The target is the ATP-dependent Clp protease adapter protein ClpS from Oscillatoriales.

Target sequence: MSVETLEKRSTVRKLAPRYRVLLHNDEFNSMEYVVQTLMQTIPSLTQPQAVSIMMEAHTNGIALVIICAQEHAEFYCETLKNHGLTSTIEPDE

Starting binder sequence: GDDEEDEDDEEEERAYLRRRNREFIAVIRLMLREGPDDDDASEKELDMLADQAAAADSEADLRKWHSKLRALLERILEEMAQ

Here is the predicted structure of the unmutated complex.
Amino acid sequence: MSVETLEKRSTVRKLAPRYRVLLHNDEFNSMEYVVQTLMQTIPSLTQPQAVSIMMEAHTNGIALVIICAQEHAEFYCETLKNHGLTSTIEPDE
Amino acid sequence: GDDEEDEDDEEEERAYLRRRNREFIAVIRLMLREGPDDDDASEKELDMLADQAAAADSEADLRKWHSKLRALLERILEEMAQ
């Protein structure tokens, strides 16, 4: 029987609530710069994913970038902001 | 609202659309150049759309080419996700 992935025993999943990193529409920076900055800030994003995120922010005003642990979400959000993008975080429930 | 601001708003909207069209074009070129597949048809379509968008003057035409550029990019993204 699976131990229910007792990595949960590491308690990281339960005690490290996840956060949504959001990107807001950007009329100051070019779309290419937004894509490049996303990929540089969050190495796990592929180019198609970064382009899709940028397009969603352009179309809908806001896009989900990634869901991750709070420490990473804060770091990504601050890094995106340091590069001139508009980003926020919120709990993923 | 103020009718005088309507003309300024229209010019700002055209400038915005021209800028965004150029930016979409740049992103599509980046994706096509970096993509795993050499897609001659998409590159030719992009070249035509880029020429049309650059020549467009009216808000209606700029929006038309904006929509076509977006559709091309969405198609490329869909192909790359498959």

Every structure and outcome here is a model's prediction, and none is a laboratory measurement.

The first design changes L to Y at binder position 77. The edit is predicted to hurt binding severely. L77, on the binder's third helix, rests against target P48, V51 and S52, whereas the tyrosine variant has no reliable bound structure. This small, largely nonpolar patch may suit a leucine better than a long, rigid ring with a polar tip. The starting sequence remains the best design so far.

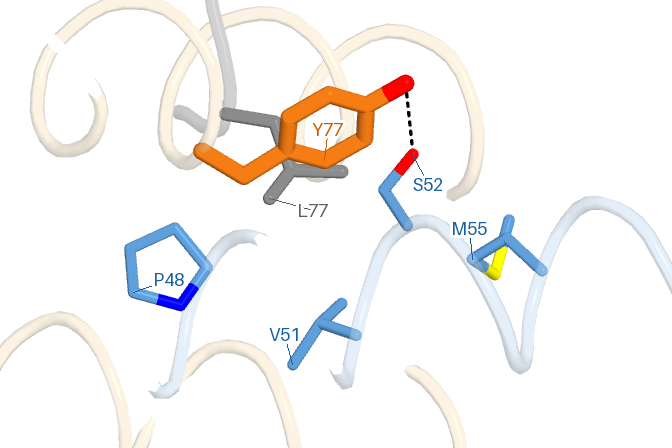
L to Y at binder position 77 beside target P48, V51, S52 and M55, with the old side chain in gray, the new one in orange and the target's residues in blue. These views use one predicted model apiece and draw its polar contacts as dashes; the description keeps to bonds found in a majority of the models.

The next design changes E to W at position 23. Applied to the best design so far, this edit strongly disfavors binding in the prediction. E23, on the binder's first helix, lies against target S30 and M31, where a loop runs into a helix. With tryptophan, the model cannot place the binder with confidence. Either the added bulk or the loss of the carboxylate could be responsible, and E23 stays.

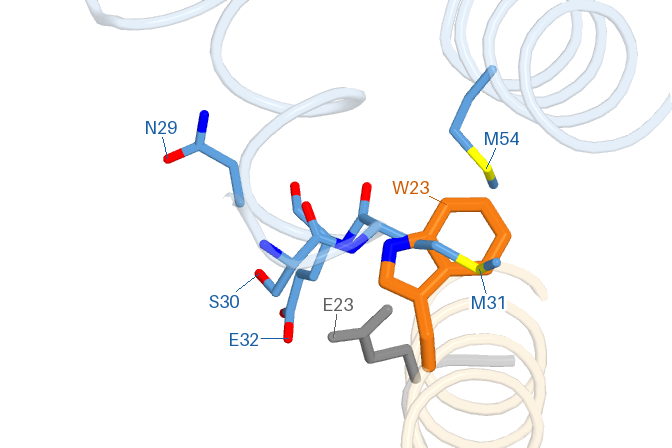
E to W at position 23, laid onto the earlier design's pose, with target N29, S30, M31, E32 and M54.

Another design changes E to M at position 23. As a result, much predicted affinity is lost. Methionine is flexible and close to glutamate in size, so it might seem able to take over the contacts with target S30 and M31, yet no dependable complex emerges. Bulk alone is therefore an unlikely explanation, and the edit is dropped.

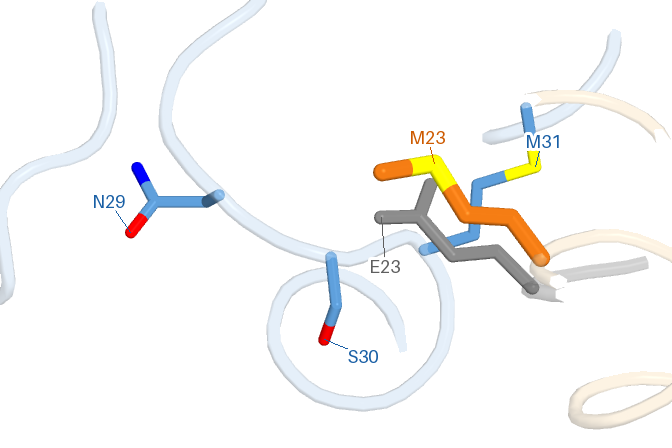
E to M at position 23, with target N29, S30 and M31.

If E is changed to L at position 23, the binder is expected to bind the target far worse. The binding mode again becomes uncertain. Leucine favors helices and could in principle pack against target M31, but it cannot accept a hydrogen bond. The site appears to need more than nonpolar contact, so glutamate is retained.

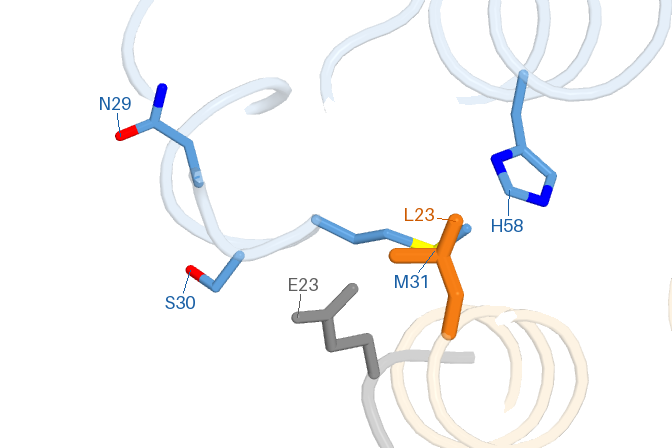
E to L at position 23, with target N29, S30, M31 and H58.

Changing E to Y at position 23 hurts computed binding badly. The glutamate's contacts with target S30 and M31 give way to an unresolved interface. Tyrosine can form hydrogen bonds, but its hydroxyl is neutral and sits at the far end of a ring, which probably makes it a poor substitute for a carboxylate. The best design so far is unchanged.

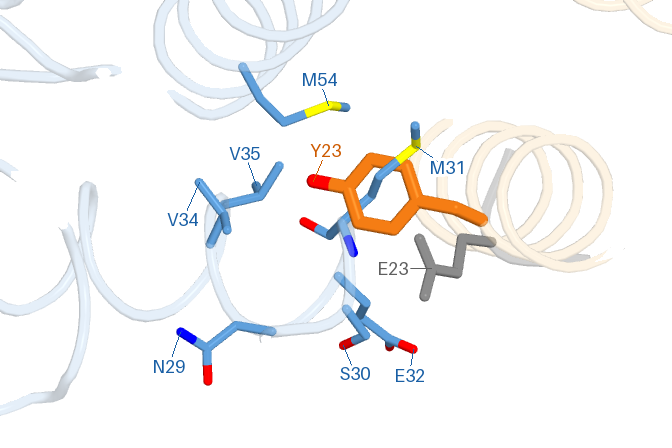
E to Y at position 23, laid onto the earlier design's pose, with target N29, S30, M31, E32, V34, V35 and M54.

The next edit, V to S at position 27, strongly disfavors modelled binding. Binder V27 sits one helical turn beyond E23 and nestles among target M31, E32, V51 and M54. With serine, no trustworthy arrangement of the two proteins is found. A smaller, polar side chain would probably leave this mostly hydrophobic hollow underfilled, and valine is kept.

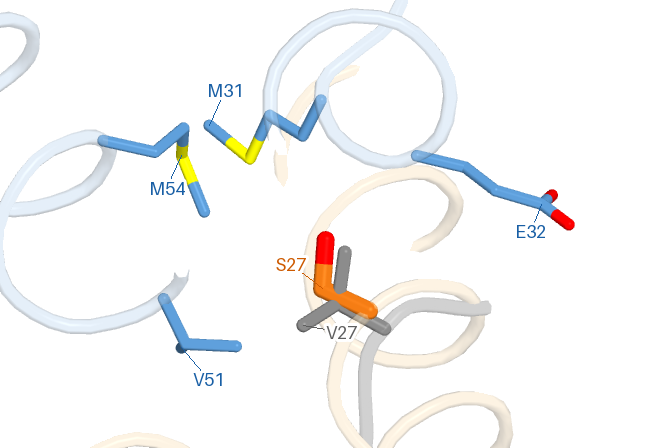
V to S at position 27, with target M31, E32, V51 and M54.

With E changed to G at position 23, predicted affinity is lost, though less drastically than with the earlier replacements. A complex is still modelled, but where glutamate lay against target S30 and M31, glycine only grazes target M31 and E32. Binder R19 and R20 lose their hydrogen bonds to the backbone of target E27 and D26, respectively, and binder L77 loses contact with target S52.

These wider losses suggest that E23 helps seat the binder. The first turn of a helix exposes backbone NH groups, which a carboxylate is well suited to meet. Glycine may simply leave that site vacant, while larger replacements also obstruct it. The edit is not adopted.

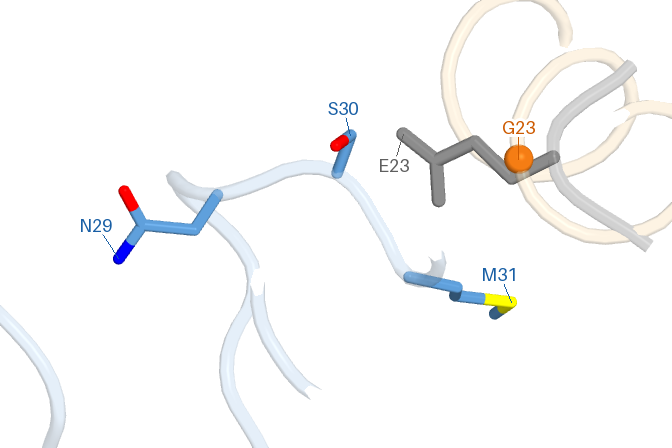
E to G at position 23, with target N29, S30 and M31.

If two edits are made together, E to R at position 23 and E to Q at position 74, the binder is predicted to bind far worse. Before the edits, E23 meets target S30 and M31, while E74, on the third helix, only brushes target M55. Afterward, the binder has no well-defined placement. Charge reversal at position 23 is a plausible cause, but its effect cannot be separated from that of Q74. Both edits are discarded.

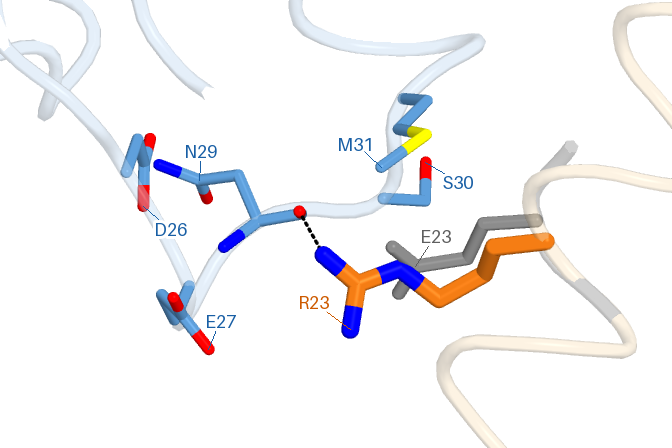
E to R at position 23, with target D26, E27, N29, S30 and M31.

The next design combines L to N at position 73 with L to F at position 77. The pair greatly hurts predicted binding. Binder L73 lies against target V51 and M55, and L77 against target P48, V51 and S52, but the variant yields no convincing complex. Asparagine brings a polar amide to a nonpolar surface, and phenylalanine may fit awkwardly, as tyrosine seemed to. Either could account for the result, and both leucines stay.

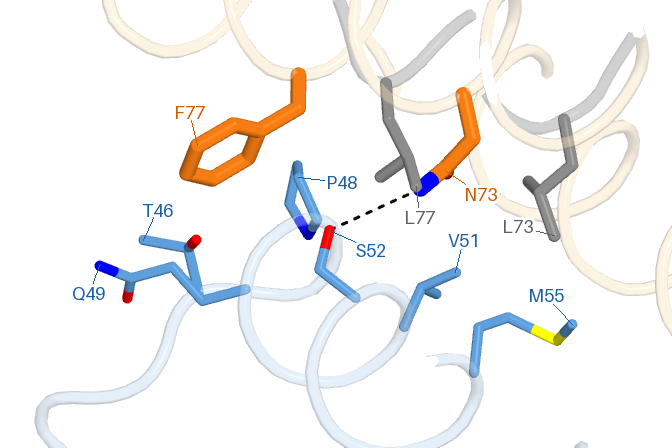
L to N at position 73 and L to F at position 77, with target T46, P48, Q49, V51, S52 and M55.

Applied to the best design so far, E to I at position 23 heavily disfavors computed binding. The model no longer settles on a bound structure to replace the one with glutamate against target S30 and M31. Isoleucine is branched close to the backbone and wholly nonpolar, so the result agrees with the inferred need for a carboxylate. The edit is set aside.

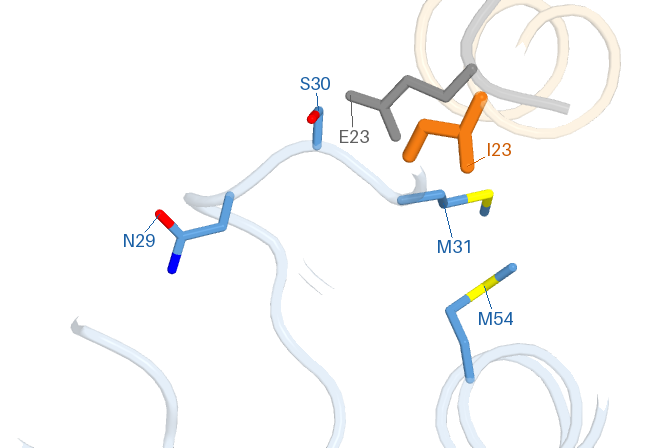
E to I at position 23, laid onto the earlier design's pose, with target N29, S30, M31 and M54.

As a result of E to Y at position 23 together with L to Y at position 73, predicted affinity falls steeply. Neither the contacts of E23 with target S30 and M31 nor those of L73 with target V51 and M55 have a reliable counterpart in the variant. Y23 alone already caused a large loss, so this design shows only that Y73 does not rescue it. Neither edit is kept.

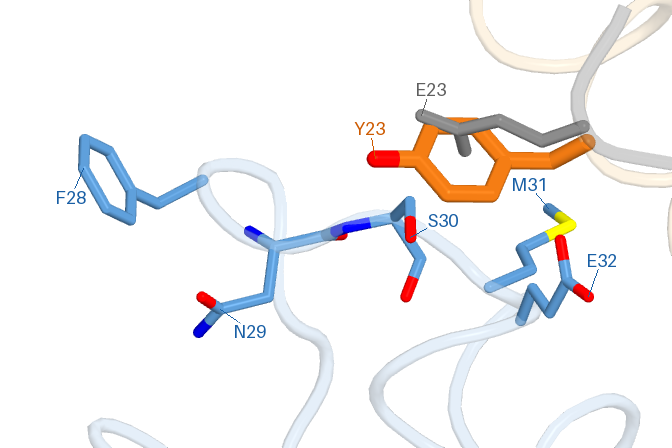
E to Y at position 23, laid onto the earlier design's pose, with target F28, N29, S30, M31 and E32.

If V is changed to N at position 27, the binder is expected to bind much worse. Valine's fit among target M31, E32, V51 and M54 is replaced by an uncertain interface. Asparagine is nearer to valine in size than serine is, yet fares poorly too. The shared problem is probably a polar group buried among hydrophobic side chains, and V27 remains.

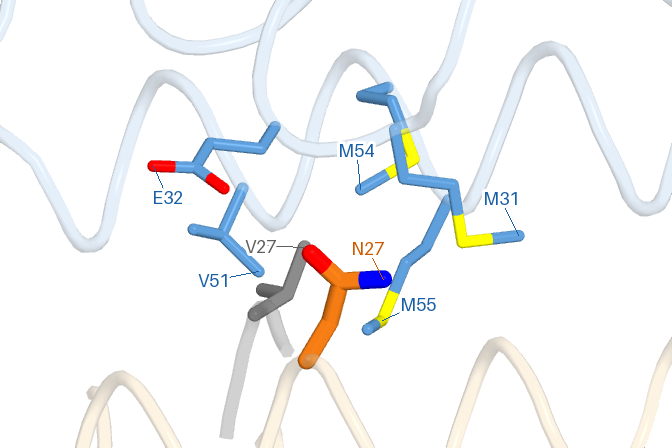
V to N at position 27, with target M31, E32, V51, M54 and M55.

The change of E to Y at position 74 helps predicted binding. Glutamate made only marginal contact with target M55, whereas tyrosine packs against it. An aromatic ring is a good partner for methionine's polarizable sulfur, which may explain the gain. Elsewhere, binder R20 forms a salt bridge with target E27, and binder R70 forms a hydrogen bond with target T59. This becomes the best design so far, and Y74 is carried forward.

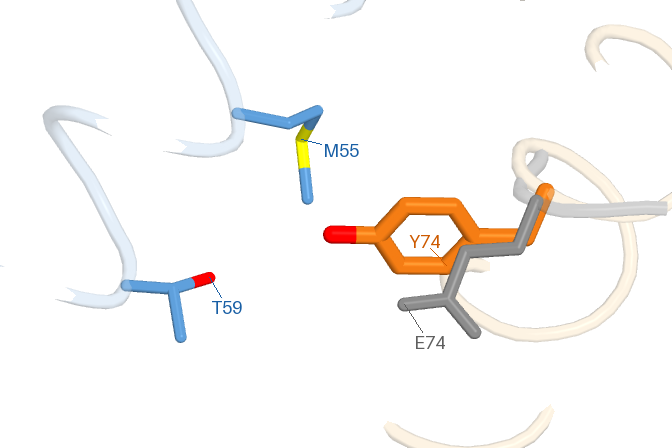
E to Y at position 74, with target M55 and T59.

Applied to that design, E to H at position 23 and Y to R at position 74 strongly disfavor modelled binding. The edits replace both the glutamate beside target S30 and M31 and the ring on target M55, and the binder's position becomes doubtful. Each removes a feature that earlier designs favored, so the loss cannot be assigned to just one. E23 and Y74 are retained.

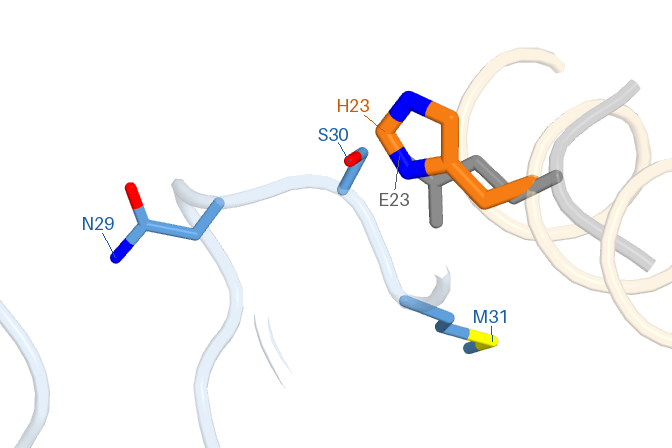
E to H at position 23, with target N29, S30 and M31.

As a result of F to L at position 24, predicted affinity is gained. This residue on the first helix packs against target M31 and M55 both before and after the edit. The differences lie elsewhere: the binder's own M31 gains contact with target P48, and binder H66 packs against and hydrogen-bonds to target H58. Meanwhile, binder R20 loses its salt bridge with target E27 and its contact with target H58, and binder R70 loses its hydrogen bond to target T59.

The smaller leucine may let the helices settle more comfortably, although this exchange of contacts does not clearly explain the gain. L24 joins Y74 in the best design so far.

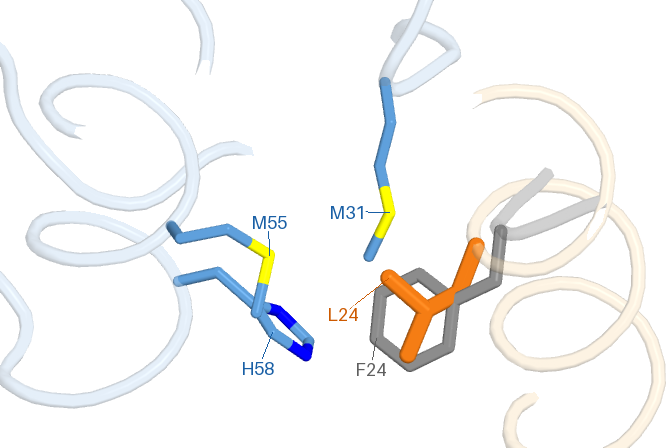
F to L at position 24, with target M31, M55 and H58.

If L is changed to M at position 30 and L to A at position 73, the binder is predicted to bind better. On the first helix, M30 keeps the leucine's contact with target Q47. On the third, A73 still touches target M55 but no longer reaches target V51. Binder Y74 gains a hydrogen bond to the backbone of target M55, while binder M31 loses its contacts with target Q47 and P48.

A smaller residue at position 73 may allow the neighboring tyrosine to approach more closely. Neither edit is tested alone, however, so the credit belongs to the pair, and both are kept.

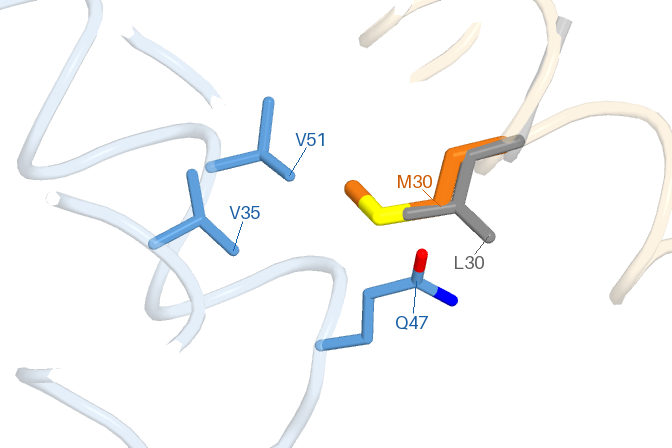
L to M at position 30, with target V35, Q47 and V51.

This last design is the best overall. It carries L24, M30, A73 and Y74, has a confidently modelled interface, and is predicted to bind far better than the starting design.

Final binder sequence: GDDEEDEDDEEEERAYLRRRNRELIAVIRMMLREGPDDDDASEKELDMLADQAAAADSEADLRKWHSKLRALAYRILEEMAQ

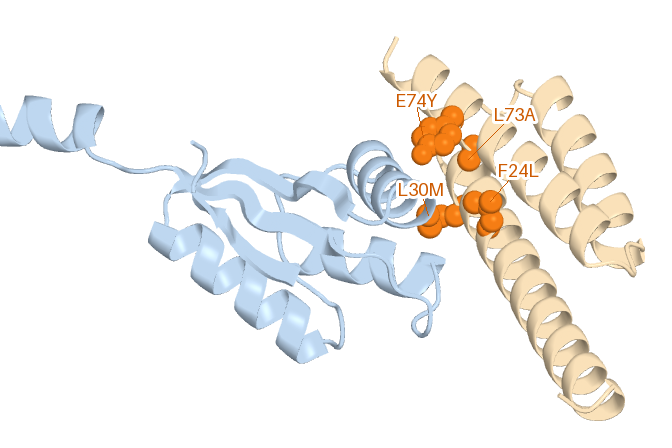
The whole final complex, with the target in pale blue, the binder in pale orange and the side chains that differ from the start as orange spheres.

The predictions favor a binder that covers target M31, V51, M54 and M55 with modestly sized nonpolar side chains. Valine suits position 27, leucine is preferred to phenylalanine at 24, and leucine at 77 covers target P48, V51 and S52. Methionine at 30 and alanine at 73 are favored as a pair. An aromatic side chain suits position 74, where the final tyrosine lies on target M55 and hydrogen-bonds to its backbone and to target E56 and T59.

Around this core, the predictions favor precise polar partners, above all glutamate at position 23, which in the final model hydrogen-bonds to the backbone of target M31. Binder R19 and R20 engage the backbone of target D26, E27 and N29, and binder H66 pairs with target H58, although no edit tests these three positions. The changes to avoid are replacing E23, putting a polar side chain at 27, and placing tyrosine, or possibly any aromatic ring, at 77.